# Reshaping a minibinder against maleylpyruvate isomerase

Our target was maleylpyruvate isomerase from Pseudonocardiaceae, possibly a single domain of the enzyme. The site consisted mostly of loops, which offered exposed backbone, nonpolar side chains and scattered charges.

The target sequence: MTIENAPIEAVFDAHRRLGTVIAGLTDDQVGEPSVLPGWTRGHVLAHIANVTTAMARQAENEGTKVEPYPGGRPARDAAIEADSGRSADEHRAAIDTAVTRLAKAWDGVRDWNAPVTYRDGTLRDTAYAVWREVEIHTFDLDLAPVRWSPEFCDHVVEFLAQRVPDGVRLTLVATDDSREWTLGSGEAVEVRGELNDIARWLAGREPKGTLTGEPPVLNPWL

The starting minibinder, 85 residues long: MTPLQKRQLRQARMMHRILLSSEDFKKFTPEQRAEYLKQLAEFEALEKEFEETGKGYKEAEAQFQKSLDFIKENTGITYQELMGI

A model of the two together, with the target as the first chain:
Amino acid sequence: MTIENAPIEAVFDAHRRLGTVIAGLTDDQVGEPSVLPGWTRGHVLAHIANVTTAMARQAENEGTKVEPYPGGRPARDAAIEADSGRSADEHRAAIDTAVTRLAKAWDGVRDWNAPVTYRDGTLRDTAYAVWREVEIHTFDLDLAPVRWSPEFCDHVVEFLAQRVPDGVRLTLVATDDSREWTLGSGEAVEVRGELNDIARWLAGREPKGTLTGEPPVLNPWL
Amino acid sequence: MTPLQKRQLRQARMMHRILLSSEDFKKFTPEQRAEYLKQLAEFEALEKEFEETGKGYKEAEAQFQKSLDFIKENTGITYQELMGI
């Protein structure tokens, strides 16, 4: 029997890749647009640091459900805006601090199935959340080419399967990998493309390559 | 016209279309729905002009922001929430 593990090494590998991507980031580049409309690179970097800290907070309080963000979403959004204007060095330092805190918090975890406030899930779910946040938002910075591992793409498909609209049975066929998925139920639709493009499309990002088969409009994230 | 500007506007169009499939859009009054569809049509026209000419990026961006303000005012949902951010 295979026991599902938290993706600890994958998260730290993703943070190391982010570190490489932003090593040469300049203050002017921080203020430039990201892939996300209305957000600069500074907003994206602030969010990465703050969500990493929020998930560390979940692990630090194992056994006691606490809010990921004191003050809720309004406080979260205000902090991203306030922090977005940091210098490049300050953004790098904030992310390093958040990662160090996360590593310490995760070193102390006794039970990855412990319930948390975050999405009414488990601590393991918060590790997957950090993995998604870092991998996807490294792409959103638009500073370097990003290639997601097949394992991360598996996770994206599984996590975002609920985005398939009602009444659609969606078959996803990777053209550069042996992977195939069938999601949802109803009228059959097939979408074909490179694995990374399928995963990016599911994550609400425009694929860089072509998807064929008339991809349906996806439901919002939850 | 830069590749990033093109990607941003395409990303913005995808977000408009995601809202159309949402439960919150299904709850719009006829007046709210008509106004949103008008703003989507205005954005799409500006995006098309930008892709064809390389001009009008700021106008498209401003129309997208106007659409975000309308959505937030009438639903309380932000772009970030729609995208799982």

Every structure and outcome here came from computation, and none was checked by experiment.

At the outset, the binder's helix 1 ran past the target's Pro37, Glu206 and Pro220, while helix 4 and the tail reached the target's Trp39, Arg73 and Trp221. A script chose the swaps, applying each trial to the running best.

## Trial 1: Leu20 to Arg

The binder's Leu20, in helix 1, had no lasting contact with the target. With arginine there, the design matched the start in silico, and the swap was dropped. Arginine found no partner either, which probably explains the indifference.

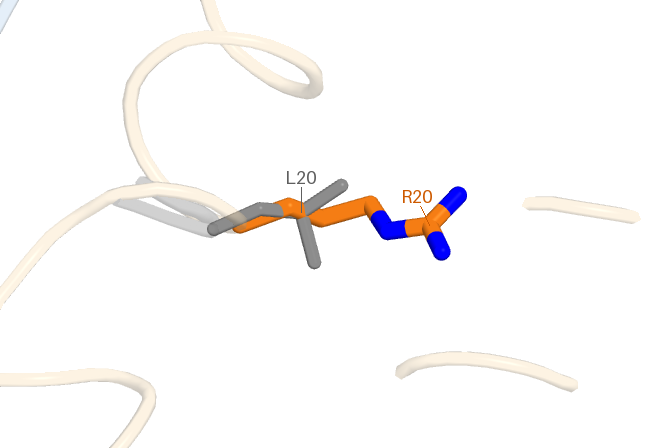
Leu20 to Arg, with the old side chain gray and the new one orange; target residues, blue in close-ups, were too distant to draw. Only one of the repeated predictions is pictured each time, with dashes for its possible hydrogen bonds; the text counts only contacts that most of the models share.

## Trial 2: Glu81 to Asp

In helix 4, Glu81 lay against the target's Arg73 and formed a salt bridge with it. Shortening it made no real difference in silico. Aspartate gave up the packing but kept the bridge, suggesting that the extra length was dispensable.

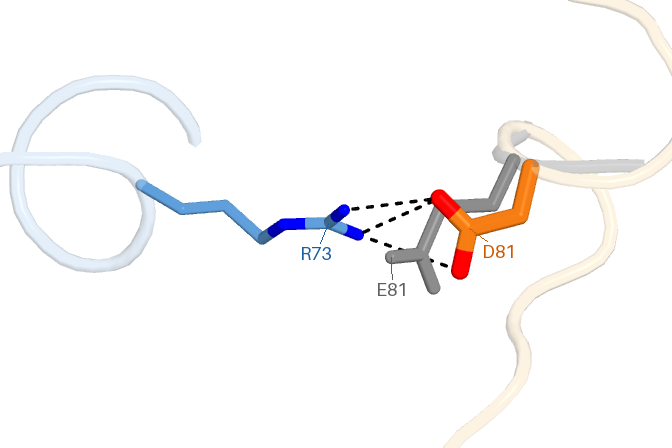
Glu81 to Asp, beside the target's Arg73.

## Trial 3: Arg10 to Leu

Arg10, in helix 1, both rested on the target's Glu206 and paired with its charge. The leucine variant underperformed the running best in silico. Leucine still touched Glu206, but the salt bridge vanished, and the binder's Ser21 and Ser22 lost contacts too. A purely nonpolar side chain seemed a poor partner for this acidic spot.

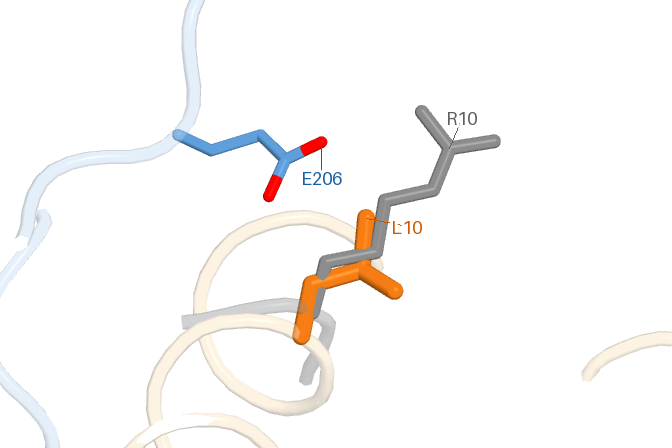
Arg10 to Leu, with the target's Glu206.

## Trial 4: Arg17 to Tyr

Farther along helix 1, Arg17 leaned on the target's Val217. Tyrosine came out about level in silico, so the start remained the running best. The ring only grazed Val217, hinting that close packing there mattered little.

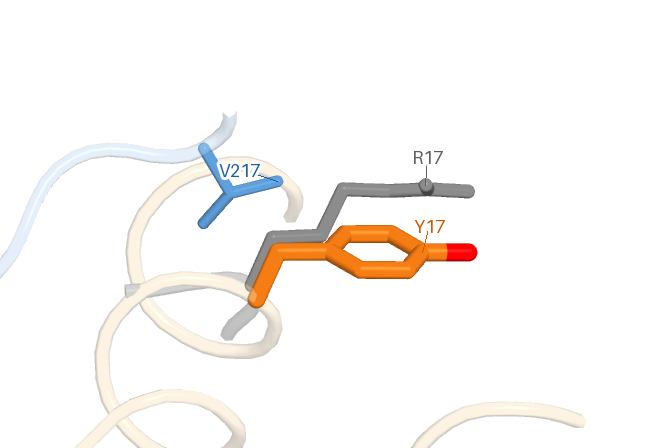
Arg17 to Tyr, near the target's Val217.

## Trial 5: Phe25 to Ile

Phe25 sat in the loop after helix 1, without a stable target contact. Isoleucine outperformed it in silico, and this design became the running best.

The new residue also stayed clear of the target. Elsewhere, the binder's Met15 settled against the target's Pro37, and its Tyr79 and Gln11 gained hydrogen bonds to the target backbone at Pro37 and Glu206, respectively, while some other packing disappeared. The smaller side chain may have adjusted how the helices sat, but its own contacts offered no explanation.

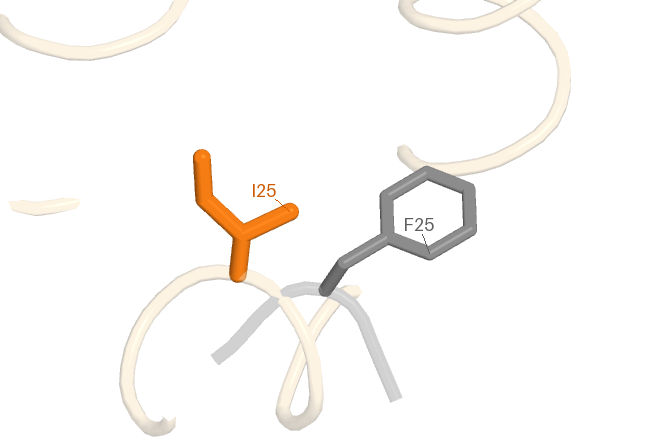
Phe25 to Ile, with no target residue near enough to draw.

## Trial 6: Ser22 to Ala

Late in helix 1, Ser22 rested against the target's Pro220. The alanine version outperformed the running best in silico and was carried forward. Alanine merely brushed Pro220, so new contacts did not account for the gain. Its greater preference for helices might have steadied this stretch.

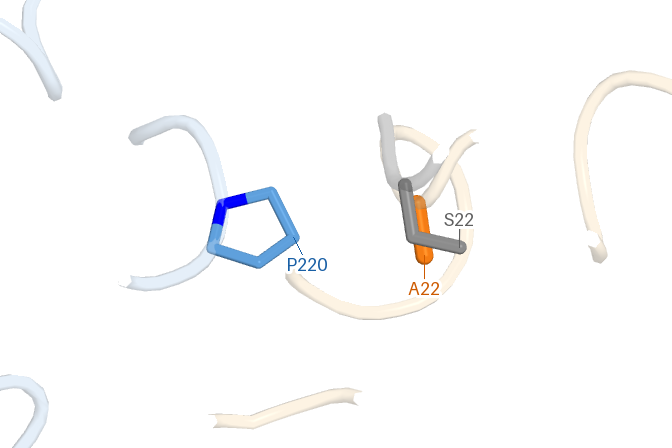
Ser22 to Ala, next to the target's Pro220.

## Trial 7: Met15 to Ser

Met15, in helix 1, now lay on the target's Pro37. In silico, serine underperformed by a wide margin and was discarded. It held no steady contact, and the binder's Tyr79 lost its hydrogen bond to the Pro37 backbone. A short polar side chain probably could not cover the proline ring as methionine had.

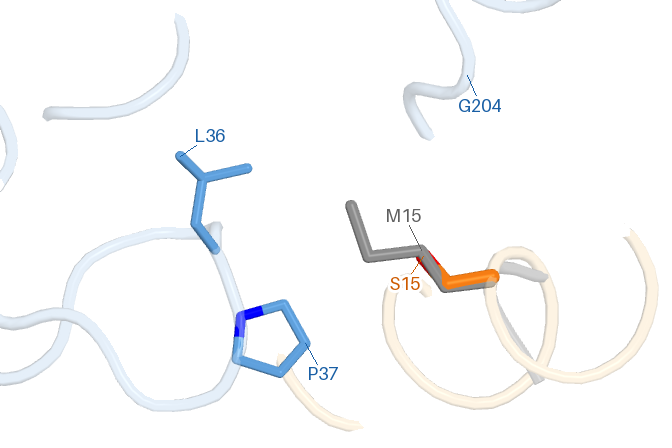
Met15 to Ser, with the target's Leu36, Pro37 and Gly204.

## Trial 8: Asp24 to Leu, Thr53 to Ser and Gln80 to Glu

Neither Asp24, at the end of helix 1, nor Thr53, in helix 2, consistently touched the target; Gln80, in helix 4, lay against the target's Trp39. Together the swaps outperformed the running best in silico, and all three were kept.

The binder shifted its pose. Leu24 nestled against the target's Val217, Leu218 and Asn219, Ser53 had no partner, and Glu80 traded Trp39 for a place near the target's like-charged Asp77. The binder's Arg7 moved its salt bridge from the target's Asp142 to Glu32. Leucine's new packing was a plausible source of the gain, although no swap was tested alone.

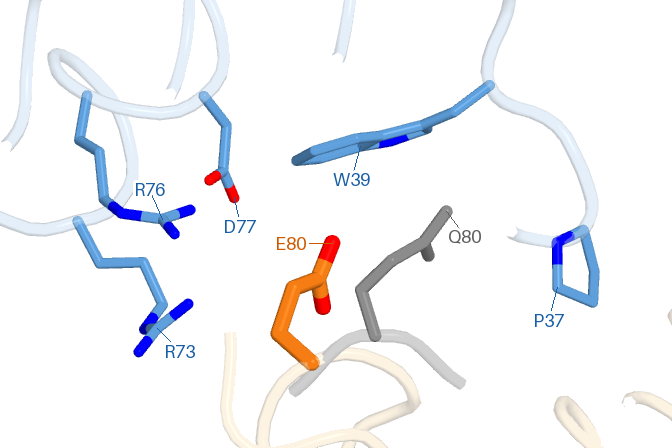
Gln80 to Glu, among the target's Pro37, Trp39, Arg73, Arg76 and Asp77.

## Trial 9: Arg7 to Trp, Leu20 to Arg and Glu81 to Ser

In helix 1, Arg7 touched the target's Pro33 and bridged to Glu32, close to the target's positive Arg41, while Leu20 skimmed the target's Val217. Helix 4's Glu81 rested on the target's Leu222. The combination roughly tied with the running best in silico and was set aside.

Trp7 retained only Pro33, Arg20 pressed against Val217, and Ser81 made a backbone-to-backbone hydrogen bond with Leu222. Gains and losses may have cancelled, or each may have been unimportant.

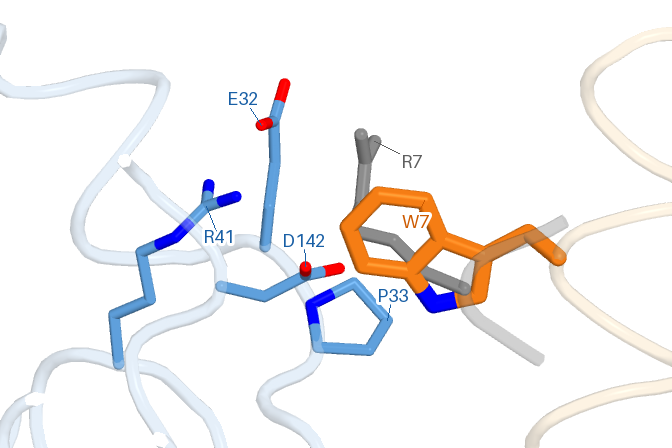
Arg7 to Trp, with the target's Glu32, Pro33, Arg41 and Asp142.

## Trial 10: Gln11 to His, Tyr79 to Trp and Gly84 to Phe

Gln11, in helix 1, lay along a target loop, hydrogen bonding to the backbone of Ser34, Leu36 and Trp39. Helix 4's Tyr79 bonded to that loop's backbone at Pro37, and Gly84, in the tail, scarcely reached the target's Trp221. This set neither outperformed nor underperformed in silico, and it was not retained.

His11 kept the Ser34 bond and Pro37 packing, and Trp79 leaned on Trp39. Phe84 met the target's Arg163, Gly204 and Trp221, with a backbone hydrogen bond to Arg205. Added aromatic packing perhaps offset the lost hydrogen bonds.

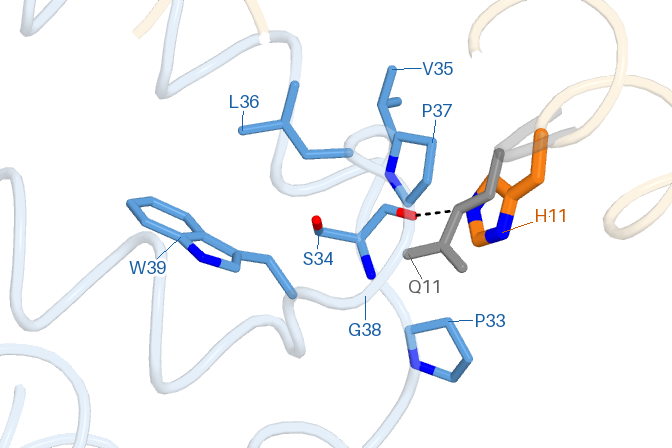
Gln11 to His, along the target's loop from Pro33 to Trp39.

## Trial 11: Leu24 to Phe

At the end of helix 1, Leu24 fitted against the target's Val217, Leu218 and Asn219. Phenylalanine underperformed heavily in silico, so leucine stayed. The ring lay on the target's Pro220 instead, the pose moved, and the binder's Arg7 returned to the target's Asp142. Since both side chains are hydrophobic, size and shape were the likely trouble.

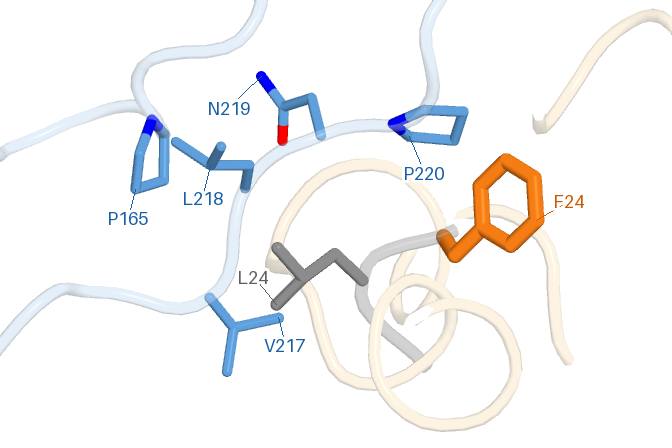
Leu24 to Phe, with the target's Pro165 and Val217 through Pro220.

## Trial 12: Met14 to Glu

From the middle of helix 1, Met14 spanned two target loops, touching Val35, Leu36 and Pro37 in one and Arg205 in the other. The swap greatly underperformed the running best in silico and was rejected. Glutamate made no lasting contact, even with Arg205, and the pose changed. Burying a charge against this largely nonpolar patch was probably too costly.

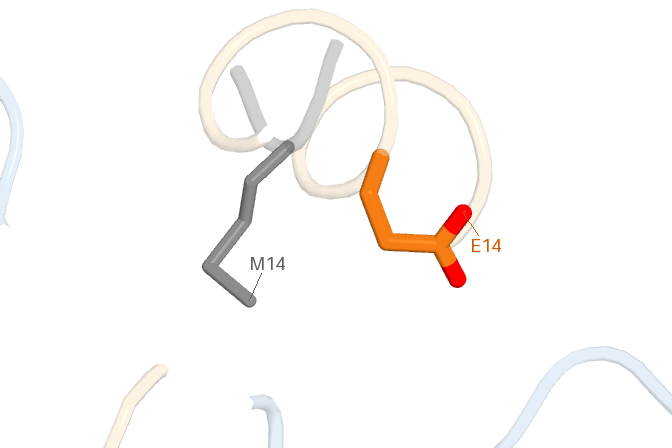
Met14 to Glu, with the old binder overlaid on the new pose and no target residue close enough to show.

## Trial 13: Gln63 to Leu

Gln63, in helix 3, had no regular partner on the target. The result in silico was essentially unchanged, and glutamine remained. Leucine made no contact either, consistent with a position outside the interface.

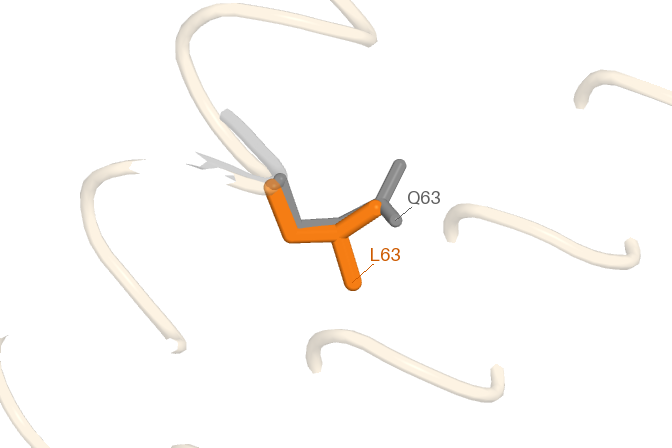
Gln63 to Leu, with no target residue in drawing range.

## Trial 14: Arg7 to Trp

This time helix 1's Arg7, which touched the target's Pro33 and paired with Glu32, was swapped alone. Tryptophan performed on a par in silico and was not adopted. It again kept Pro33 and lost the salt bridge. Relief from repulsion by the target's Arg41 may have compensated.

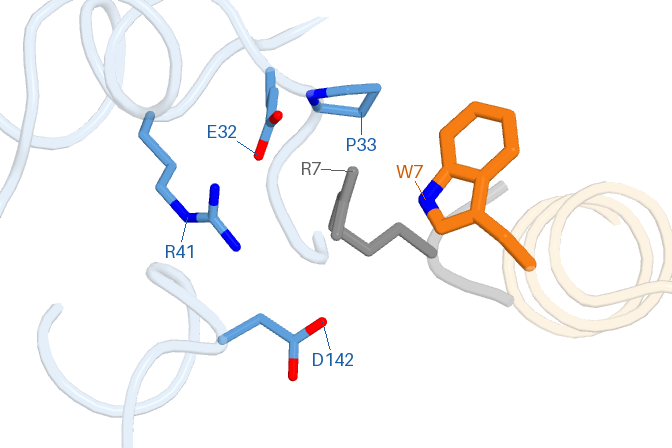
Arg7 to Trp, amid the target's Glu32, Pro33, Arg41 and Asp142.

## Trial 15: Arg10 to Tyr

In the running best, helix 1's Arg10 formed a salt bridge with the target's Asp142. Tyrosine held about even in silico, so arginine stayed. The ring lay against the target's Val35, Phe139 and Glu206, and the residue hydrogen bonded to the Glu206 backbone. That polar contact might explain why tyrosine was tolerated where leucine was not, though the two swaps began from different poses.

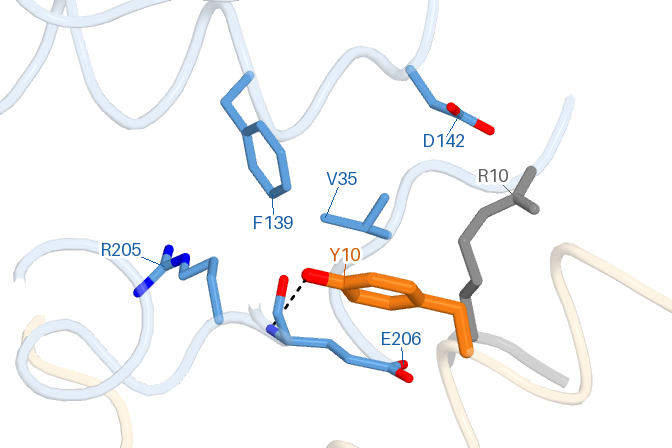
Arg10 to Tyr, with the target's Val35, Phe139, Asp142, Arg205 and Glu206.

## The swaps carried forward

The best design came from trial 8. It carried Ser22 to Ala, Asp24 to Leu, Phe25 to Ile, Thr53 to Ser and Gln80 to Glu. It far outperformed the start in silico, and its interface was predicted with confidence.

Its sequence: MTPLQKRQLRQARMMHRILLSAELIKKFTPEQRAEYLKQLAEFEALEKEFEESGKGYKEAEAQFQKSLDFIKENTGITYEELMGI

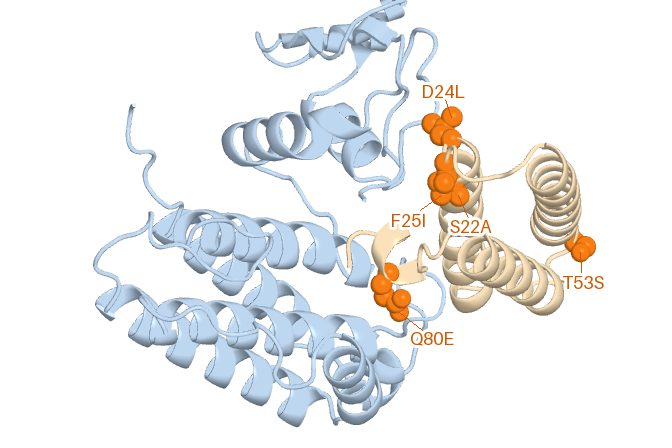
The whole final complex, with the target pale blue, the binder pale orange and side chains that differ from the start as orange spheres.

So what did this target want from a binder? The predictions favored a helix laying nonpolar side chains across its loops: methionines at binder positions 14 and 15 around the target's Pro37, and leucine at 24 against the target's Val217 to Asn219. The binder's Gln11 and Tyr79 added hydrogen bonds to exposed backbone, though both were replaceable within a combined swap. Position 10 did best with a side chain capable of polar contacts, either arginine or tyrosine, while position 7 accepted arginine or tryptophan. Alanine at 22 and isoleucine at 25 were also favored, apparently indirectly.

For predicted binding, the choices to avoid were leucine at 10, a negative charge at 14, a small polar residue at 15 and a bulky aromatic ring at 24.